Fitting a small helical binder to FlhC

How can a small protein cover greasy side chains while also satisfying the polar groups scattered among them? That is the problem posed by this site on the flagellar transcriptional regulator FlhC from Gallionella capsiferriformans. Its helices mix aromatic and aliphatic residues with amides and acids, and glycine-containing loops and strand segments lie alongside.

Target sequence: MAIKTVLGEAQQIKIATDLIVLGARLQVLQEETSLSRERLLKLYKEVRGESPSKGMLPYSTDWFISWQPNIHSSLFMGIYQFMIKNAGVDGVHALISAYRLYLDQVQGIEGGEVVLSITRAWFLVRFFKAGMMQLITCRECSGKFVTHTNELHNNYVCGICHPPARAGKTNAKARLLAGHAE

Starting binder, 93 residues: SLEEKLEELISELSEDDAKEFKDIIESIKKIFGGKLPDVHVEVLVEFLEENKDDEKAVARALKILDTARNTQDKSLAAPFILLIKYFNWKKSN

Here is the predicted structure of the unmutated complex.
């Protein structure tokens, strides 16, 4: 049960506003704040000028294993764990801070593609807490990347070190090498 | 050697960018135990060969490398360095 004070409510509104600005779906707002659904909908309209998107939420872990999503998810999750350990933030504040750093890196000055939404980042954190996914160390670069927890593999190499045949799509040599690494 | 080539390419940047690049790389080397793995040096060499005259690209790479330095953690710094390869590959394809 959240403590209801003026400052406490102001903090909840700040958190919700930050998440709305970052594009969070309504479920994220409902789970991460103590604000009512009615208040969240009003706040969302005030901040973005429209109602929240409706439709299926991304419940599957398999999306995070796909090549490009895995690269983005691994970067975000690495930042998130770093912030939990070293930056003195936790909970939703760690999510927001880690996602902002992720965006800063992938959008850059030129407005690069944002593959990982904050809603997917939020689900990823929940999958990690549930023990469904983990970071493992790439054998070649020593960077960490996201995998399913239940898959025991001794020969993990990340998708940047061994990309699939994505450039050209029909490159049989690159596909063969990626198949052996995956 | 790849490290000698990296130093040569860095020296071709503006004086300020070259200094910043060198300072950050030396700090990152300490994170990795005194030497960057060849895979990371290769990423940086390839990037500079293609982008040393593109001020925006160099600024982005420096920002990424600065973030990698500030992690002080080999496991997190490595993906930031490899992010440079990812973006360079996407720009070219």
């Amino acid at each position: 049960m959240a403590i209801k004070t003026v400052l406490g409510e102001a903090q909840q509104i700040k958190i919700a506003t930050d998440l709305i600005v970052l594009g969070a779906r309504l479920q994220v707002l409902q789970e991460e704040t103590s604000l009512s659904r009615e208040r969240l909908l009003k706040l969302y309209k005030e901040v973005r000028g429209e109602s929240p998107s409706k439709g299926m939420l991304p419940y599957s872990t398999d999306w995070f294993i796909s090549w490009q999503p895995n690269i983005h998810s691994s970067l975000f999750m690495g930042i998130y764990q770093f912030m939990i350990k070293n930056a003195g933030v936790d909970g939703v504040h760690a999510l927001i801070s880690a996602y902002r750093l992720y965006l800063d890196q992938v959008q850059g000055i030129e407005g690069g593609e944002v593959v990982l939404s904050i809603t997917r980042a939020w689900f990823l954190v929940r999958f990690f807490k549930a023990g469904m996914m983990q970071l493992i160390t790439c054998r070649e670069c020593s960077g960490k990347f996201v995998t399913h927890t239940n898959e025991l593999h001794n020969n993990y190499v990340c998708g940047i070190c061994h990309p699939p045949a994505r450039a050209g799509k029909t490159n049989a040599k690159a596909r063969l090498l990626a198949g052996h690494a995956e | 050697s790849l490290e000698e080539k990296l130093e040569e390419l860095i020296s071709e940047l503006s004086e300020d960018d070259a200094k910043e690049f060198k300072d950050i790389i030396e700090s990152i080397k300490k994170i990795f135990g005194g030497k960057l793995p060849d895979v990371h040096v290769e990423v940086l060499v390839e990037f500079l060969e293609e982008n040393k005259d593109d001020e925006k690209a160099v600024a982005r790479a420096l920002k990424i490398l600065d973030t990698a330095r500030n992690t002080q953690d080999k496991s997190l710094a490595a993906p930031f360095i490899l992010l440079i390869k990812y973006f360079n590959w996407k720009k070219s394809n």

All structures and binding effects described here are computed, and none is measured. Each step applies its changes to the parent sequence, meaning the best binder so far.

Step 1. Can you tell me whether combining K63R, T67G and L83V improves or worsens binding?

Result: It greatly worsens predicted binding, and the parent sequence stays. In the parent, binder K63 on helix 4 forms a salt bridge with target D104, binder T67 hydrogen bonds to target Q105, and binder L83 on helix 5 rests against target L75. The variant cannot be placed reliably. Glycine and valine both remove bulk and suit helices less well, but no single change can be blamed.

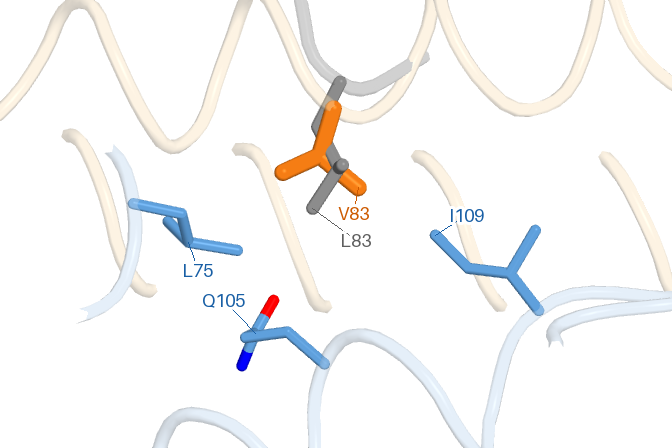
L83V near target L75, Q105 and I109, with the old side chain gray, the new one orange and target residues blue. Throughout, dashed lines are the polar contacts of just the one model drawn; a bond that most other predictions lack is treated as absent in the text.

Step 2. Would you expect R60Q, S75A and K90I to destabilise the complex?

Result: No, the complex is predicted to be stabilised, and all three changes carry forward. On binder helix 4, R60 only grazes target G108, whereas Q60 lies against it and hydrogen bonds to the target Q105 backbone. Binder position 75 still touches target K144, and position 90 trades a salt bridge with target E113 for contact with target G111. Their contributions cannot be separated.

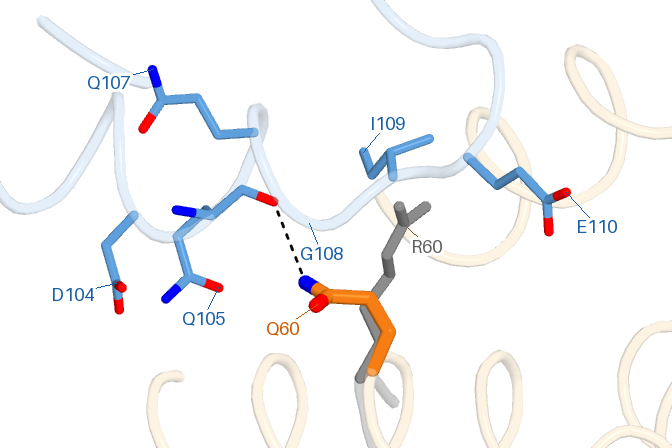
R60Q beside target Q105, G108 and I109.

Step 3. Pick the right word for the K63Q variant's binding: stronger or weaker?

Result: Much weaker, by prediction, so K63 stays. The binder lysine makes both a salt bridge and a backbone hydrogen bond with target D104, while glutamine finds no lasting partner. The binder shifts, and its Q60 and T67 lose their hydrogen bonds to target Q105. Lysine may help hold helix 4 in position in this parent.

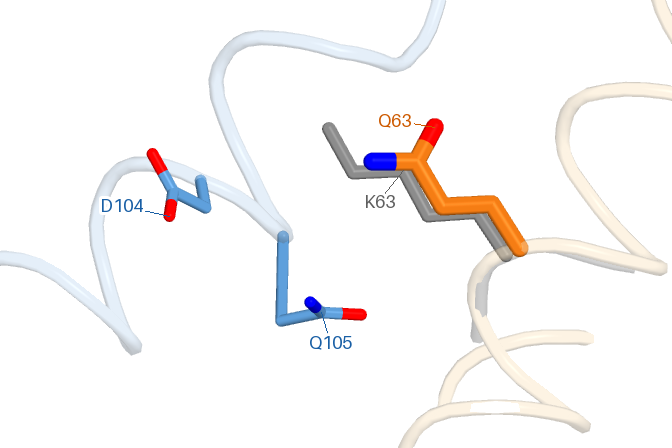
K63Q beside target D104 and Q105.

Step 4. After F87L, does the binder bind more or less avidly?

Result: Far less avidly in the model, and the change is dropped. F87 on binder helix 5 leans on target I109, which the smaller leucine scarcely reaches. The binder moves, losing its Q60 bond to target Q105 and its L76 contact with target G78. New polar links elsewhere apparently do not compensate.

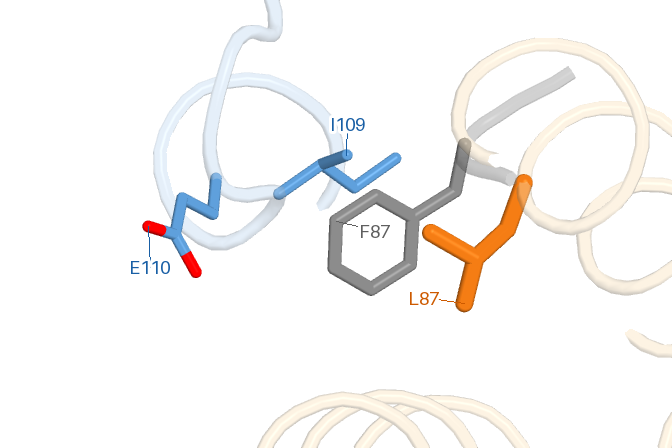
F87L beside target I109 and E110.

Step 5. Where does the variant with L76I, F80L and L83V stand relative to the parent sequence?

Result: Far behind in predicted binding, so none of these changes is kept. In the parent, these helix 5 residues together cover target L75, G78, I79, F82, Q105 and I109. The variant has no dependable placement. Isoleucine and valine branch close to the backbone and may fit this face poorly.

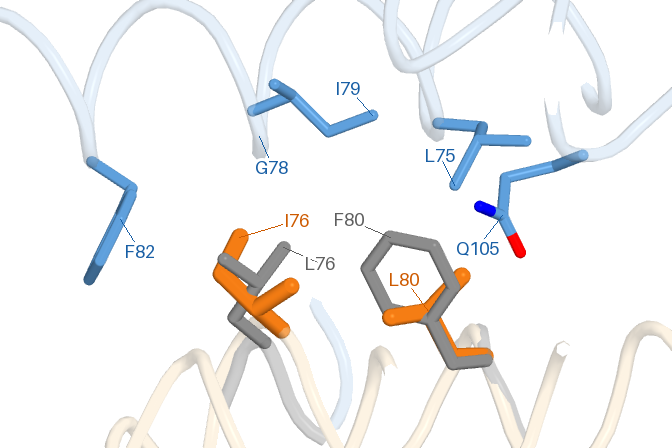
L76I and F80L near target L75, I79, F82 and Q105.

Step 6. Is it true that F80L alone would leave binding unaffected?

Result: No, predicted binding rises sharply, and F80L joins the parent sequence. Phenylalanine touches target L75, I79 and Q105, while leucine keeps only Q105. Binder Q60, Y86 and F87, however, gain contacts with target I109, I160 and V106 respectively, so the smaller residue may let its neighbours settle. The loss in step 5 therefore seems to involve L76I, L83V or the combination.

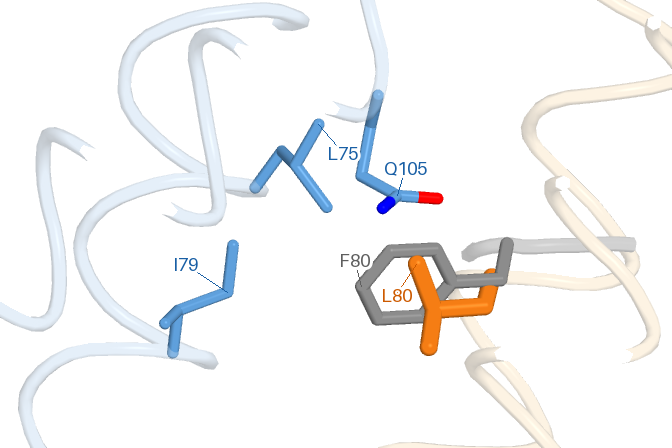
F80L beside target L75, I79 and Q105.

Step 7. Can you tell me whether Q60R improves or worsens binding?

Result: Neither; the prediction looks neutral, and Q60 stays. Glutamine bonds to the target G108 backbone and touches target I109, whereas arginine only skims that loop. New contacts from binder W89 and I90 to target K169 may offset the loss.

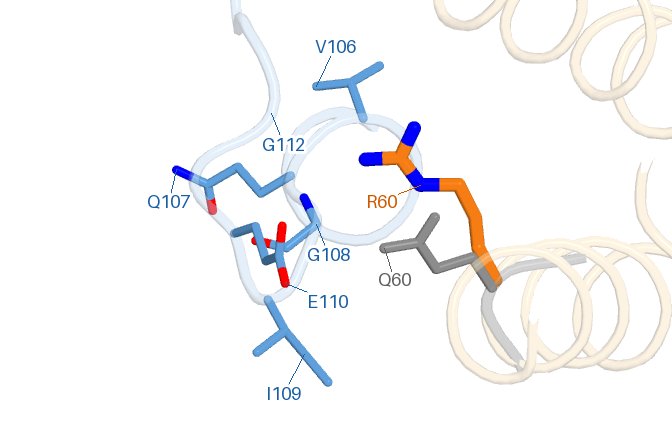
Q60R beside target Q107, G108 and I109.

Step 8. Would you expect E15P with L83F to destabilise the complex?

Result: No, computed stability stays about the same, and neither change is kept. Binder position 15, on helix 2, has no regular target partner either way. Binder F83 reaches beyond target L75 to I71, Q105, V106 and I109, but binder K63 loses its bonds to target D104. These effects may cancel.

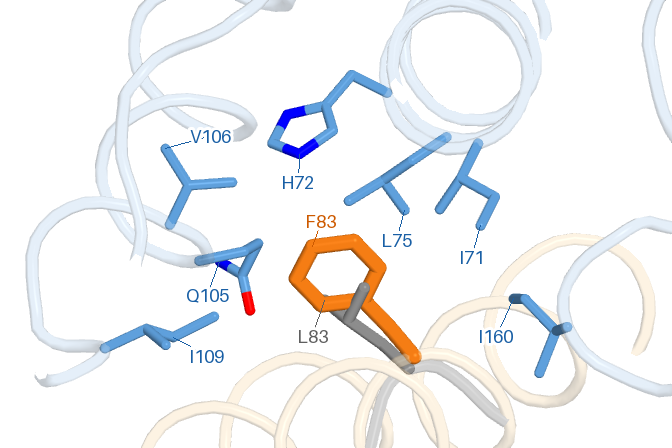
L83F among target I71, L75, Q105, V106 and I109.

Step 9. Pick the word for binding after Q60I and D73V: stronger or weaker?

Result: Much weaker, as modelled, and the parent sequence stands. Isoleucine cannot make the side-chain hydrogen bond that binder Q60 offers the target G108 backbone. Valine removes a charge from the binder loop where D73 touches target F82. Without a trustworthy arrangement for the variant, the cause remains open.

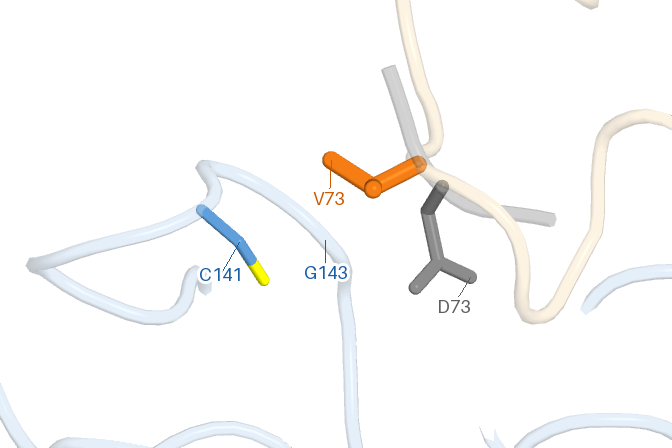
D73V near target C141 and G143, with the old binder laid onto the new pose.

Step 10. After F87L in the current parent sequence, does the binder bind more or less avidly?

Result: Apparently neither; predicted binding looks unchanged, and F87 stays. Leucine gives up target V106 but holds target I109, and binder Q60 gains backbone bonds to target Q105 and Q107. The contrast with step 4 suggests that the cost of F87L depends on binder position 80, the only difference between the two parents.

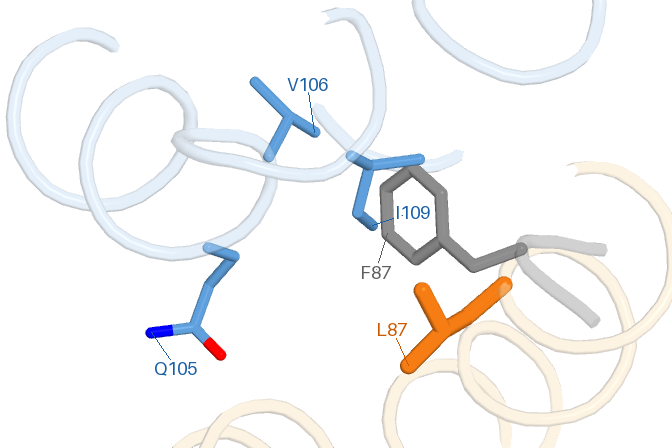
F87L beside target Q105, V106 and I109.

Step 11. Would you please tell me where Q60Y, L80S and W89M leave the binder relative to the parent sequence?

Result: Far behind in predicted binding, and all are discarded. Binder Y60 still touches target I109, and binder M89 still meets target W67, but binder S80 loses leucine's contact with target Q105. The binder shifts and gives up contacts with target I79, F82 and C141. A small polar residue on this greasy face is a plausible cause, though it is not isolated.

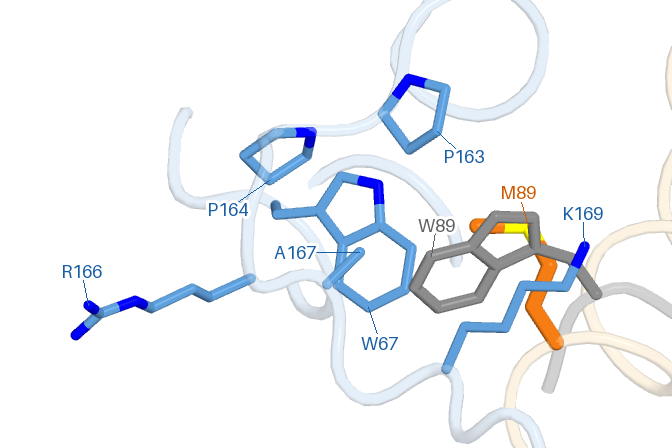
W89M near target W67, P163 and K169.

Step 12. Is it true that K63H with I64Q would leave binding unaffected?

Result: Yes, essentially unaffected in the model, so the parent sequence stays. Histidine replaces the salt bridge to target D104 with a hydrogen bond and close contact. Binder Q64 bonds to the backbone of target Q105, a residue that I64 only brushes. Together they may stand in for lysine's charge pairing.

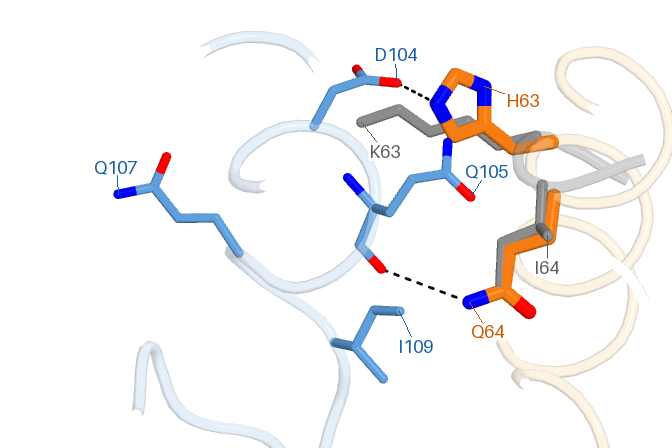
K63H and I64Q beside target D104 and Q105.

Step 13. Can you tell me whether P79N with L83F improves or worsens binding?

Result: It improves predicted binding, and both changes carry forward. Binder P79 has no lasting contact in the parent, whereas N79 touches target G143 and bonds to the target K144 backbone. Binder F83 again spreads from target L75 to I71, Q105, V106 and I109, and the binder shifts, its H40 bonding to the target C141 backbone. Step 8 suggests that L83F is not enough, but P79N is not tested alone.

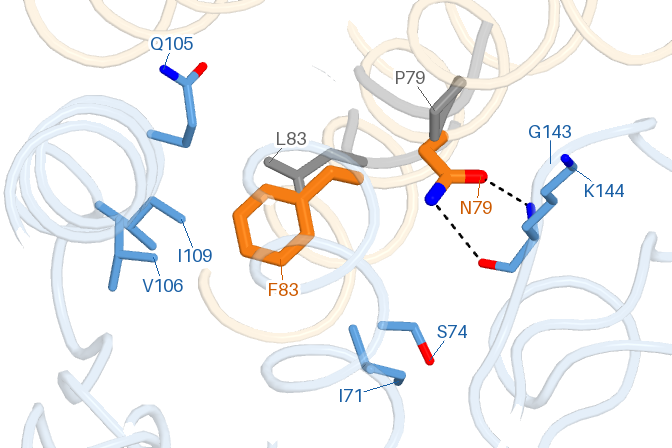
L83F and P79N near target I71, V106, I109, G143 and K144.

Step 14. Would you expect Q60R, K63R and N79S to destabilise the complex?

Result: No, predicted stability stays about the same, and the parent sequence is retained. Like the residues they replace, binder R60 bonds to the backbone of target D104 and Q105, and binder S79 to that of target K144. Position 63 loosens its contact with target D104. Preserving the backbone bonds may explain the tolerance.

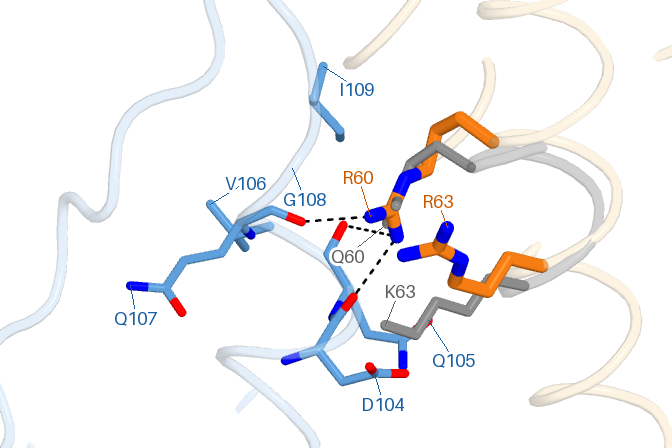
Q60R and K63R beside target D104, Q105, Q107 and I109.

Step 15. Pick the word for the W89E variant's binding: stronger or weaker?

Result: Neither; it is computed to be about equal, and W89 stays. Near the end of binder helix 5, tryptophan lies against target W67, A167 and G168, while glutamate merely grazes target P163. The lost contacts seem to contribute little, or are offset as binder F87 gains target V106 and G112.

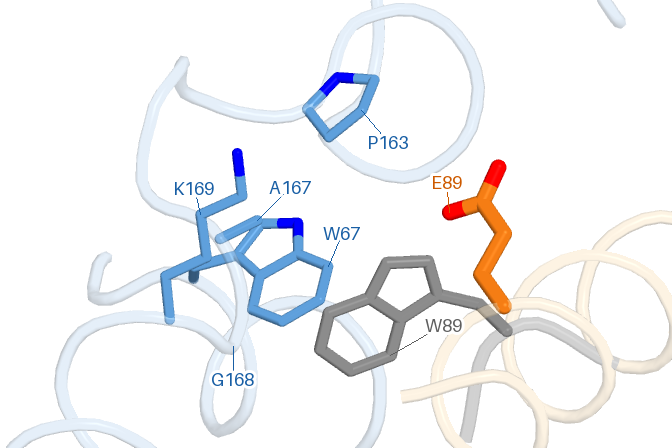
W89E near target W67, P163, A167 and G168.

Step 16. After T67N, L80F and F83L, does the binder bind more or less avidly?

Result: Apparently neither; modelled binding looks unchanged, and nothing carries forward. Binder N67 keeps threonine's hydrogen bond to target Q105. Position 83 gives up target I71, V106 and I109, while position 80 gains target I79. These contacts do not explain why restoring F80 costs so little, given step 6.

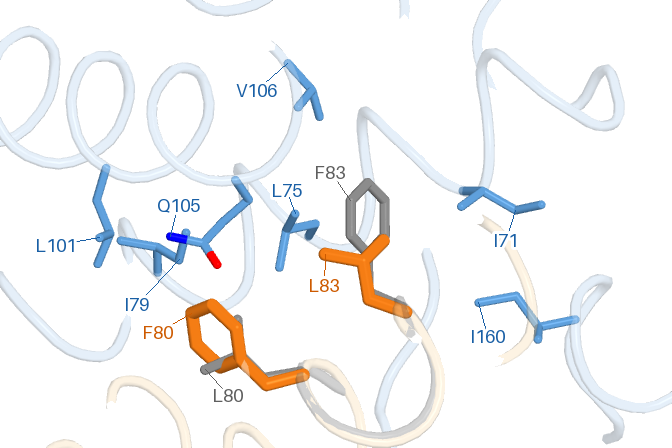
F83L and L80F among target I71, L75, I79, Q105 and V106.

Step 17. Where does the variant with T67F, N79Y and F83S stand relative to the parent sequence?

Result: Far behind in predicted binding, so the parent sequence stays. Binder F67 and Y79 add contacts, including target I79 and I160, but lack the hydrogen bonds to target Q105 and K144. Binder S83 abandons the patch around target L75 and hardly reaches target I160. Either kind of loss could be responsible.

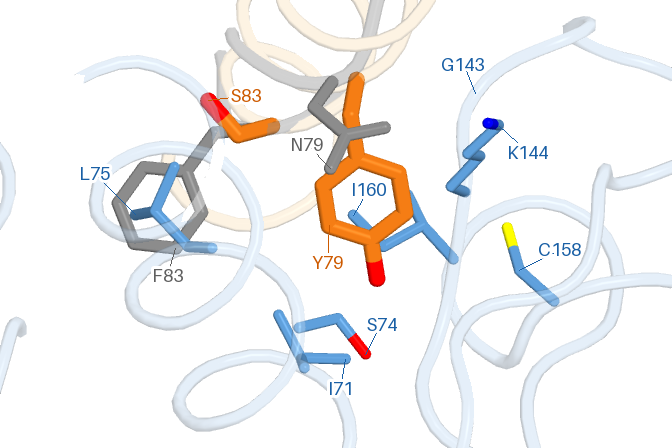
N79Y and F83S near target I71, L75, G143, K144 and I160.

Step 18. Is it true that K85R with W89M would leave binding unaffected?

Result: Yes, predicted binding is essentially unaffected, and neither change is kept. Binder R85 lies against target I160 just as lysine does. Binder M89 retains target W67 and exchanges target A167 and G168 for P163. Both positions seem to accept other long side chains.

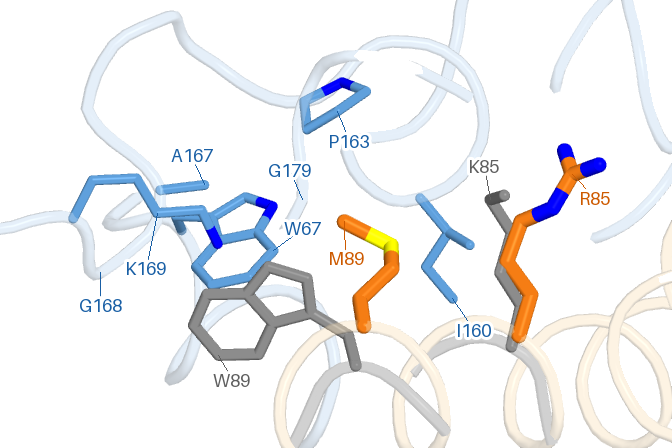
W89M and K85R near target W67, I160 and P163.

The best design overall comes from step 13. It carries R60Q, S75A, P79N, F80L, L83F and K90I, has a confidently modelled interface, and is predicted to bind far better than the start.

Final sequence: SLEEKLEELISELSEDDAKEFKDIIESIKKIFGGKLPDVHVEVLVEFLEENKDDEKAVAQALKILDTARNTQDKALAANLILFIKYFNWIKSN

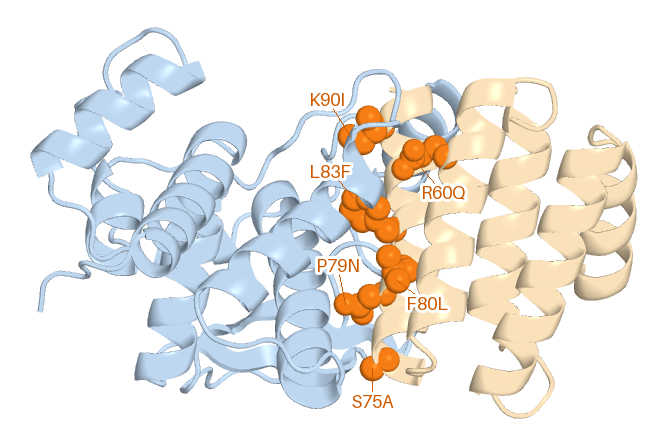
The whole final complex, with the target pale blue, the binder pale orange and side chains that differ from the start as orange spheres.

The predictions favour a hydrophobic face on binder helix 5. Its L76 covers target I79 and F82, its L80 and F83 cover target L75 and Q105, and its F87 meets target I109. Leucine at 80 gives the clearest single gain, though the preferred sizes at 80, 83 and 87 appear interdependent. Binder L82 on target I160 and binder Y86, bonded to target Q68 and H72, extend this face but are never varied.

Around that face, the predictions favour hydrogen-bonding side chains: binder positions 60, 63 and 67 toward target D104 and Q105, and position 79 toward the target K144 backbone. Binder position 89 is permissive. Glutamine at 63 is disfavoured where tested, as are combinations that put serine at 80 or 83, valine at 83, glycine or phenylalanine at 67, or isoleucine at 60 with valine at 73, although the individual changes in those combinations remain unresolved.